Tuning a minibinder against a bacterial mobilisation domain

The starting design is a 94-residue minibinder that lays its first and third helices against a largely helical target, a bacterial mobilisation domain-containing protein from Pseudonocardiaceae. Every binding outcome here is computed from predicted structures, and nothing is measured.

Target sequence: MRYTDAEWADLCKVAAAEGMKPGAWAQQAAYEAAVRKLRGESSFGDDQVRELVVELREGRRVLANVGGSLNQVAKVANSTGQVPSVAAIGTMLRVVDRAVRSYSALAARVWSELRR

Starting binder: DKYEKVVMESISEAIIDELRIFAKLIKLLGKHDPKKGKKLRKKLRKGRKKIVKKLRKARKNNDVEIFKEAEKDAEELAEELLDAFEEEIEEEKD

Co-folded model of the target and the binder:
Amino acid sequence: MRYTDAEWADLCKVAAAEGMKPGAWAQQAAYEAAVRKLRGESSFGDDQVRELVVELREGRRVLANVGGSLNQVAKVANSTGQVPSVAAIGTMLRVVDRAVRSYSALAARVWSELRR
Amino acid sequence: DKYEKVVMESISEAIIDELRIFAKLIKLLGKHDPKKGKKLRKKLRKGRKKIVKKLRKARKNNDVEIFKEAEKDAEELAEELLDAFEEEIEEEKD
């Protein structure tokens, strides 16, 4: 999917506010919407653990998608000589770390539920 | 327990993915500051070897304590890398 320059700028603003790359933010938002729809269509007797496992899998997909986006960034840098600023690289690092920390906090909650 | 293994495996894979992404980000930093980029790449490589070895051992032995050690090591490595990037950002502003 291609974005206009204006659409891309908006995605960058929203993603930066949450410390994320715009492509990663968009993919996460789409996945979260899909998961919410599937949960709303499914009836579970005990869906606490299922809910948390689904969120763990989504967090992993966000990380993989960020890696793919960085491959494209590197390709552009190699072909054009234009490298993202140190600040932009730092922002991407913070997005990844925050995602992993959120993932770890979620996993700790799952551990707690499993041990009850 | 089925879910305990899934959780441990999922976190382990997330940590491994994080380290791969950090490697890519450090390569990009190296285009701005090759000396710091090389230093951080070496630090990441050493830390990753230690973390991955612990994660594999924890999974093989179903050892939660070794798993927690690996998770702690990964968190500390991430904090060190974030601090290094923050220092580089401040240098760029000057």

The binder's first helix runs from target Trp111, past Arg60, to a hydrophobic patch around Leu70, Ile89 and Leu93. Its third helix lies alongside and reaches target Val86.

Is it correct to say that I11Y+E88P outperforms the starting design in predicted binding? Incorrect; performance is on par. In the first helix, Tyr11 keeps isoleucine's contacts with target Tyr103 and Ala107 and adds Val100 and Ser104. In the third, Pro88 gives up glutamate's contact with target Val86. The starting design remains the baseline, the best design so far.

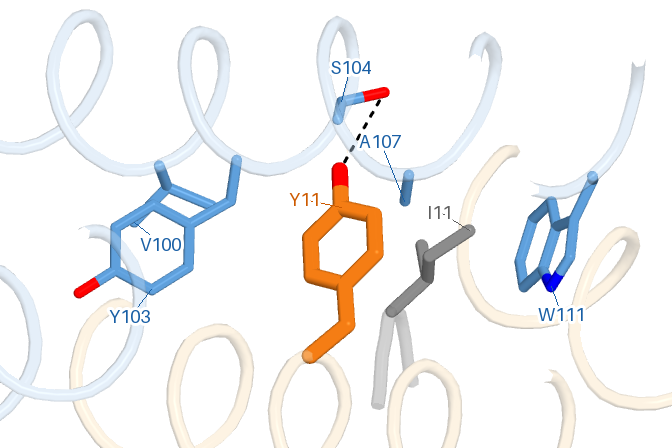
I11Y beside target Tyr103 and Ala107, with the old side chain gray, the new one orange and target residues blue. Dashes in these pictures mark polar contacts in a single prediction; only those that persist from model to model count as bonds in the text.

Does L25Y give better predicted affinity than the baseline has? Yes, better affinity. Leu25, in the first helix, sits among target Leu70, Ile89, Met92 and Leu93. Tyrosine keeps these neighbors, reaches Ala74 and hydrogen-bonds to the Leu70 backbone. The patch seems to suit a large ring with a polar tip, and L25Y joins the baseline.

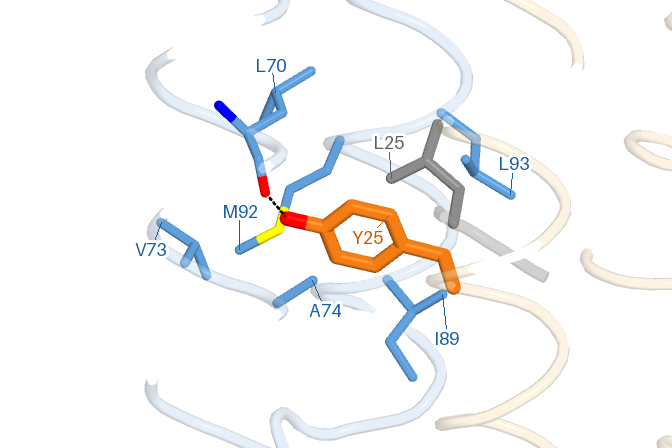
L25Y among target Leu70, Ala74, Ile89, Met92 and Leu93.

Can the V7I+L28I mutant out-bind the baseline in prediction? No, it falls short. Val7 touches target Leu56, Ala107, Val110 and Trp111, whereas Ile7 keeps only Trp111. At the other end of the first helix, Ile28 trades leucine's contact with target Ala77 for Ile89. Either change could be responsible.

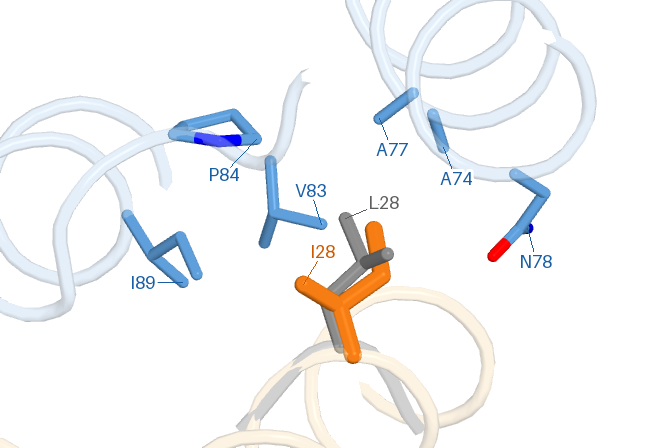
L28I near target Ala74, Ala77, Val83 and Ile89.

Should I expect L28T to leave binding intact, or change it? Expect a large change for the worse. Leu28 rests against target Ala74, Ala77 and Val83, a nonpolar surface that the shorter, polar threonine probably covers poorly. The mutant cannot be placed reliably on the target, so its contacts are unknown.

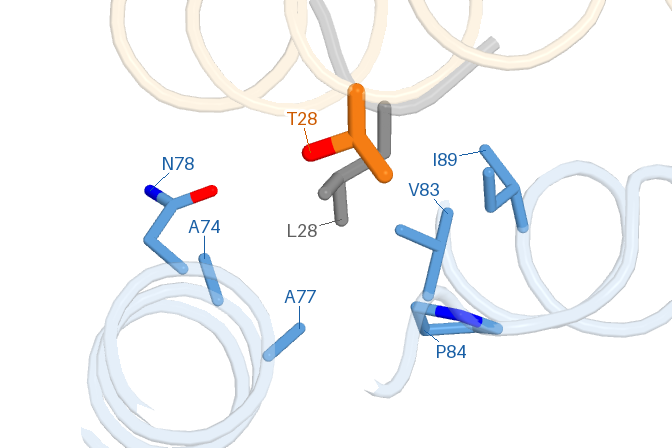
L28T with target Ala74, Ala77 and Val83.

What is the net effect of E71R+F85H on predicted binding? A net loss. In the third helix, position 71 only grazes target Ser104 before and after. His85 hydrogen-bonds to the backbone of target Val86 but loses phenylalanine's contact with Leu93. A polar ring may suit this patch less well, though the charge reversal at 71 could also matter.

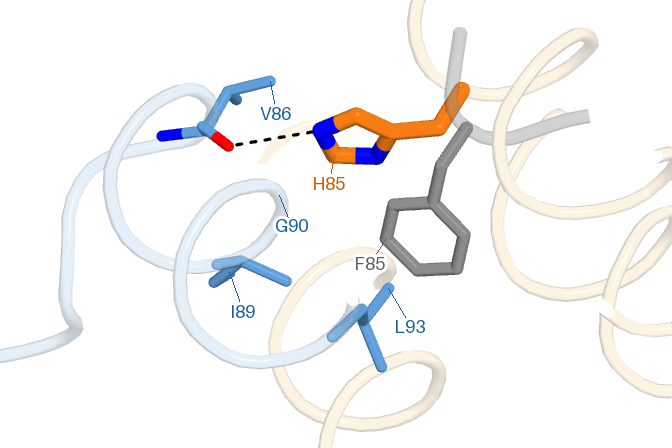
F85H beside target Val86, Ile89, Gly90 and Leu93.

Is it correct to say that F22I+L28I outperforms the baseline in predicted binding? Incorrect; it underperforms badly. Beforehand, Phe22 touches target Leu93, and Leu28 covers target Ala74, Ala77 and Val83. Afterward, no dependable arrangement emerges. Two side chains that branch near the backbone may strain the first helix or its fit, but their effects cannot be separated.

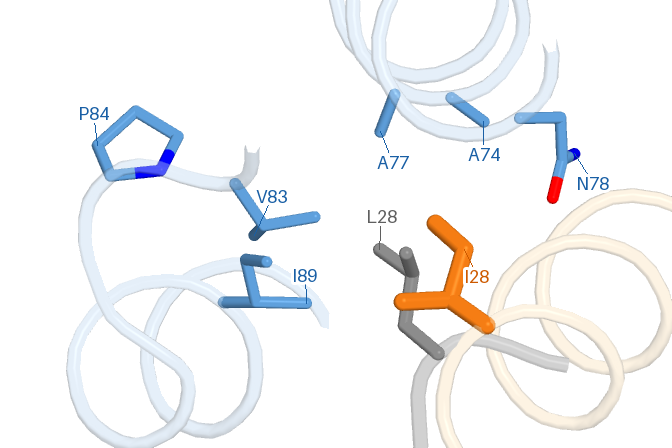
L28I with target Ala74, Ala77 and Val83.

Does F85I give better predicted affinity? Yes, better affinity. Phe85 presses on target Ile89, Gly90 and Leu93, while Ile85 merely brushes Val86, Gly90 and Leu93. Elsewhere, binder Phe67 meets target Trp111, and binder Glu79 forms a salt bridge with target Arg94. A smaller hydrophobic residue may let the third helix settle better. F85I is kept.

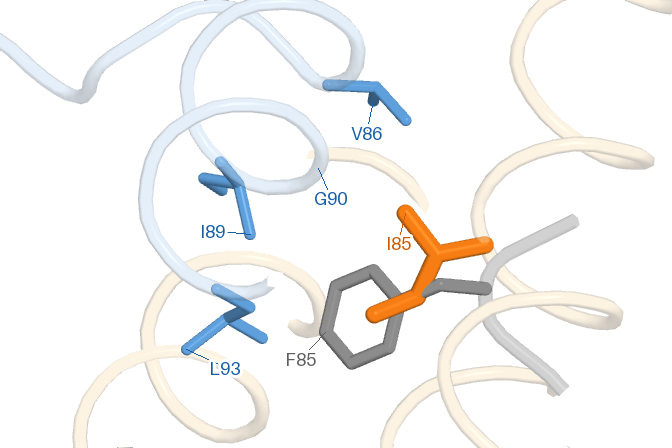
F85I near target Val86, Ile89, Gly90 and Leu93.

Can Y25N out-bind the baseline? No, it is predicted to fall far short. Asn25 retains only target Leu93, losing tyrosine's hydrogen bond and its contacts with Leu70, Ala74, Ile89 and Met92. A short amide apparently cannot fill this hydrophobic site.

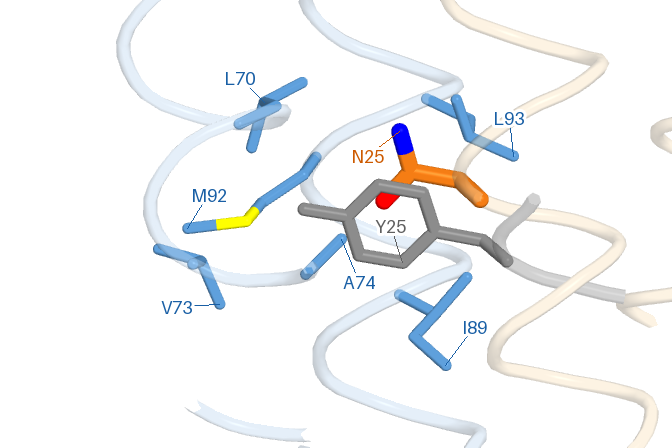
Y25N among target Leu70, Ala74, Ile89, Met92 and Leu93.

Should I expect I89V+E92L to leave binding intact, or change it? Expect a change for the better. These residues near the end of the third helix keep their partners: target Val86 and Ala87 for position 89, and Val86 for position 92. The contacts leave the gain unexplained, although leucine is plausibly a better neighbor for valine than glutamate is. Both changes carry forward.

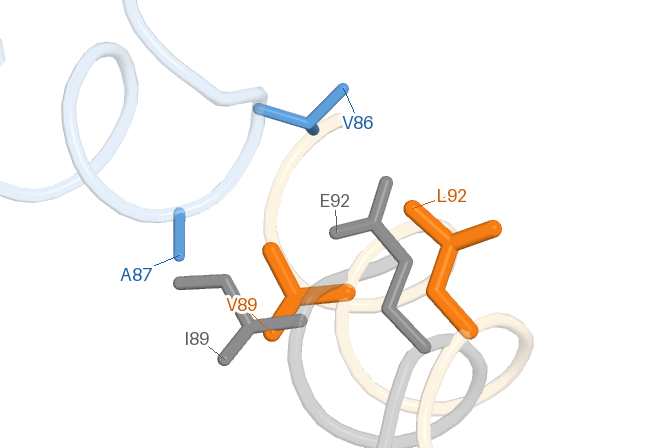
I89V+E92L beside target Val86 and Ala87.

What is the net effect of I85A on predicted binding? A large net loss. Alanine still skims target Val86 and Leu93 but no longer Gly90, and binder Glu18 loses a salt bridge with target Arg101. Since isoleucine beats both phenylalanine and alanine, position 85 seems to need intermediate bulk despite its light contacts.

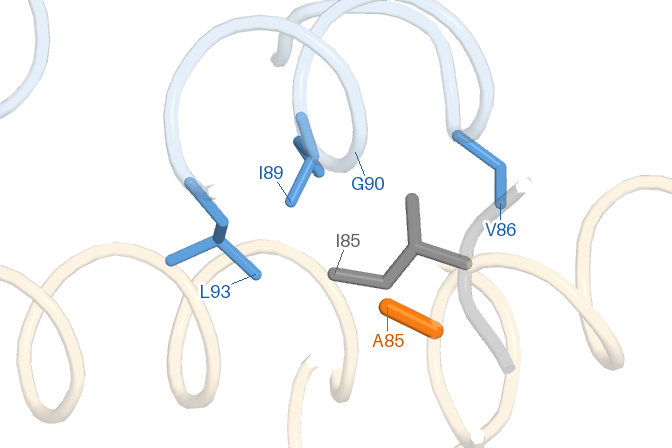
I85A near target Val86, Gly90 and Leu93.

Is it correct to say that L28I alone outperforms the baseline in predicted binding? Incorrect; it underperforms. Position 28 again exchanges target Ala77 for Ile89, and nearby binder Lys31 loses target Val83. The two side chains are equal in size, so shape is the likely cause.

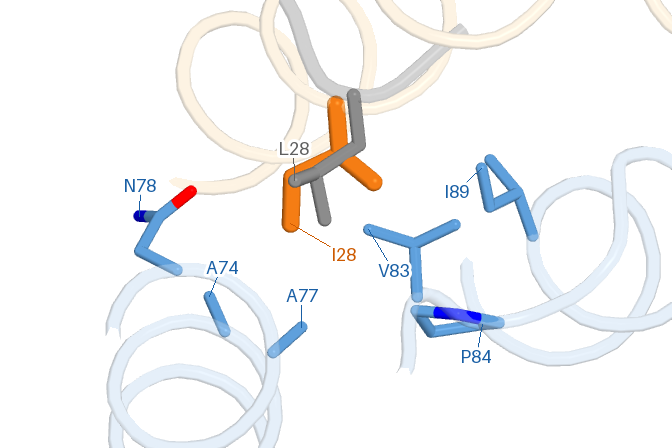
L28I beside target Ala77, Val83 and Ile89.

Does V7I+E18L give better predicted affinity? Yes, better affinity. The binder shifts on the target, and position 7 extends from target Trp111 alone to Leu56 and Val110 as well. Midway along the first helix, Leu18 keeps target Val100, giving up glutamate's salt bridge with Arg101 but removing a negative charge beside Asp97. Closer packing and reduced repulsion could each contribute, and both changes are kept.

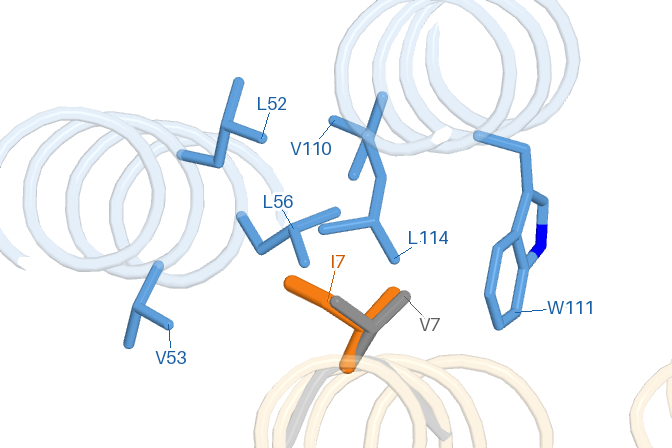
V7I near target Leu56, Val110 and Trp111, with the old binder laid onto the new pose.

Can E86L+V89I out-bind the baseline? No, it is predicted to fall far short. In the third helix, Leu86 touches target Leu93 as glutamate does, while position 89 moves from target Gly90 to Val86 and Ile89. Binder Leu28 loses target Val73 and Ala74, suggesting that the pair disturbs the neighboring helix's fit.

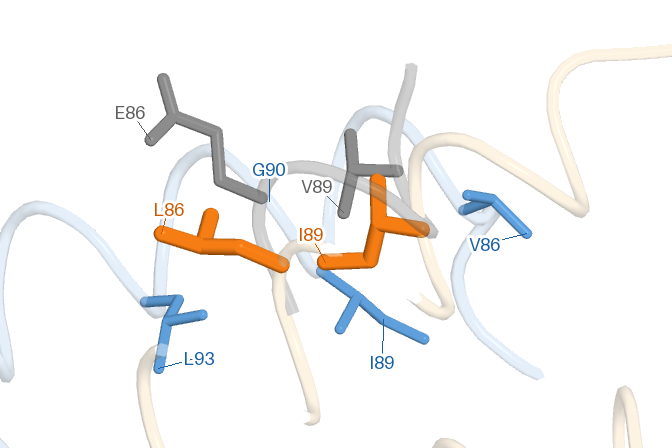
E86L+V89I with target Val86, Ile89, Gly90 and Leu93.

Should I expect L28I to leave binding intact now that the binder has shifted, or change it? Expect a change for the worse. Both side chains touch target Pro84 and Ile89, but isoleucine gives up Val73 and Ala74 for Leu70. Leucine's shape seems to fit better in this arrangement too.

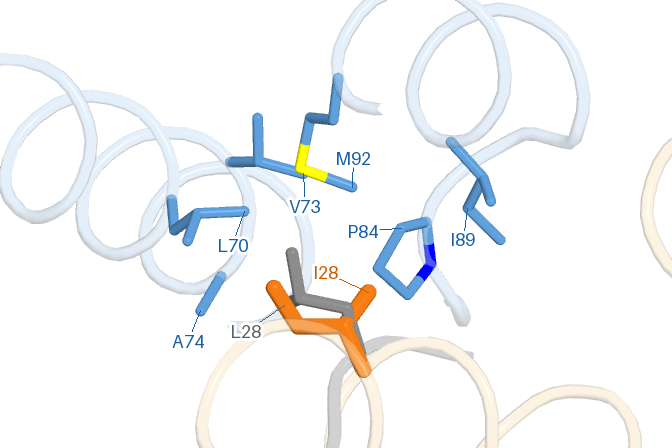
L28I among target Leu70, Val73, Ala74, Pro84 and Ile89.

What is the net effect of E13D+E86H on predicted binding? Essentially none. In the first helix, Asp13 stays against target Arg60 and adds a salt bridge, while binder His86 keeps glutamate's contact with target Leu93. The unchanged partners may explain the tie, and the baseline stands.

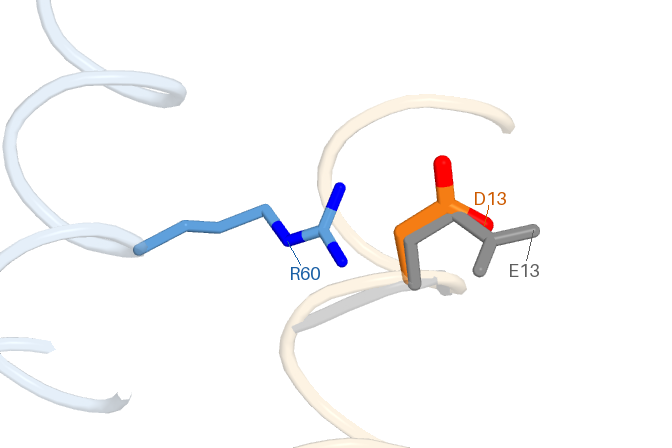
E13D beside target Arg60.

Is it correct to say that A14G outperforms the baseline in predicted binding? Correct; it does. Ala14, in the first helix, rests on target Arg60 and Tyr103, whereas glycine only grazes these and Leu63. Binder Asp17 now reaches target Leu63, and binder Lys2 forms a salt bridge with target Asp46. Glycine usually costs helix stability, but removing the methyl group may ease the fit here. A14G is kept.

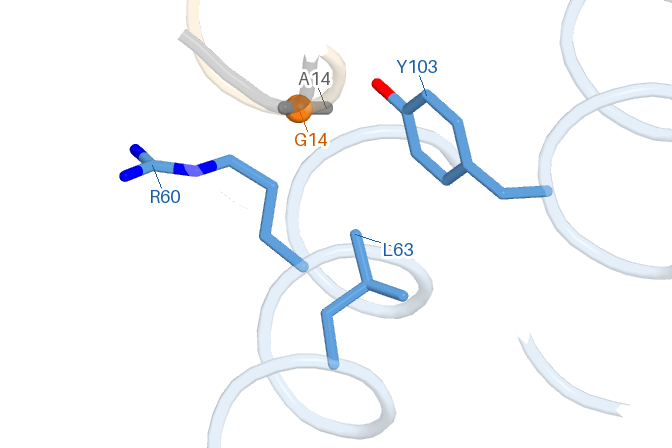
A14G near target Arg60, Leu63 and Tyr103.

Does Y3K give better predicted affinity? No, about equal affinity. At the start of the first helix, Tyr3 hydrogen-bonds to target Asp46 and touches Val49. Lysine keeps Val49 and reaches Leu114, but binder positions 2 and 3 both lose target Asp46. New packing may offset the lost polar contacts, and the change is not adopted.

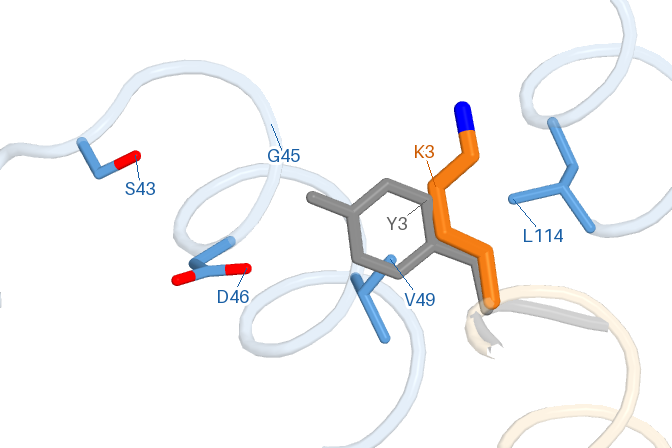
Y3K beside target Asp46, Val49 and Leu114.

The best design overall carries V7I+A14G+E18L+L25Y+F85I+I89V+E92L. It is predicted to bind far better than the start, with a confidently modelled interface.

Final binder: DKYEKVIMESISEGIIDLLRIFAKYIKLLGKHDPKKGKKLRKKLRKGRKKIVKKLRKARKNNDVEIFKEAEKDAEELAEELLDAIEEEVEELKD

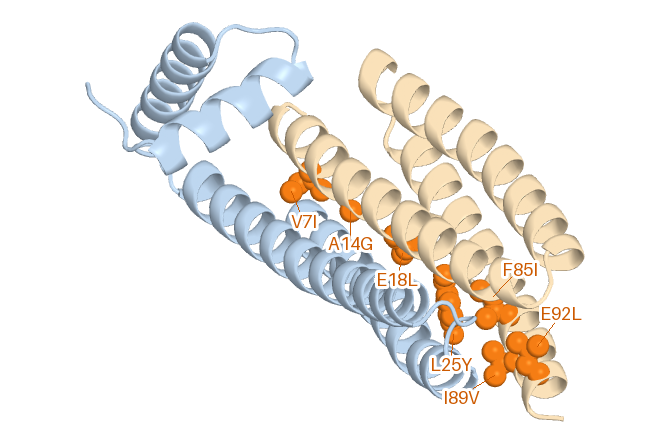
The whole final complex, with the target pale blue, the binder pale orange and side chains that differ from the start as orange spheres.

Against this target, the predictions favor a mostly hydrophobic face built from two helices. The clearest preferences are binder Tyr25, filling the patch around target Leu70, Ile89 and Leu93 while hydrogen-bonding to backbone; binder Leu28, against target Val73 and Ala74; and a medium-sized hydrophobic residue, isoleucine, at binder position 85. Glycine is favored over alanine at binder position 14, where the nearby Glu13 and Asp17 pair with target Arg60. Binder Ile7 with Leu18, and Val89 with Leu92, are supported only as pairs, while position 3 tolerates lysine.

The predictions argue against a short polar residue at binder position 25, isoleucine or threonine at 28, and alanine at 85. They also disfavor E71R+F85H, F22I+L28I and E86L+V89I as combinations. Throughout, side-chain shape and fit appear to matter more than simply adding contacts.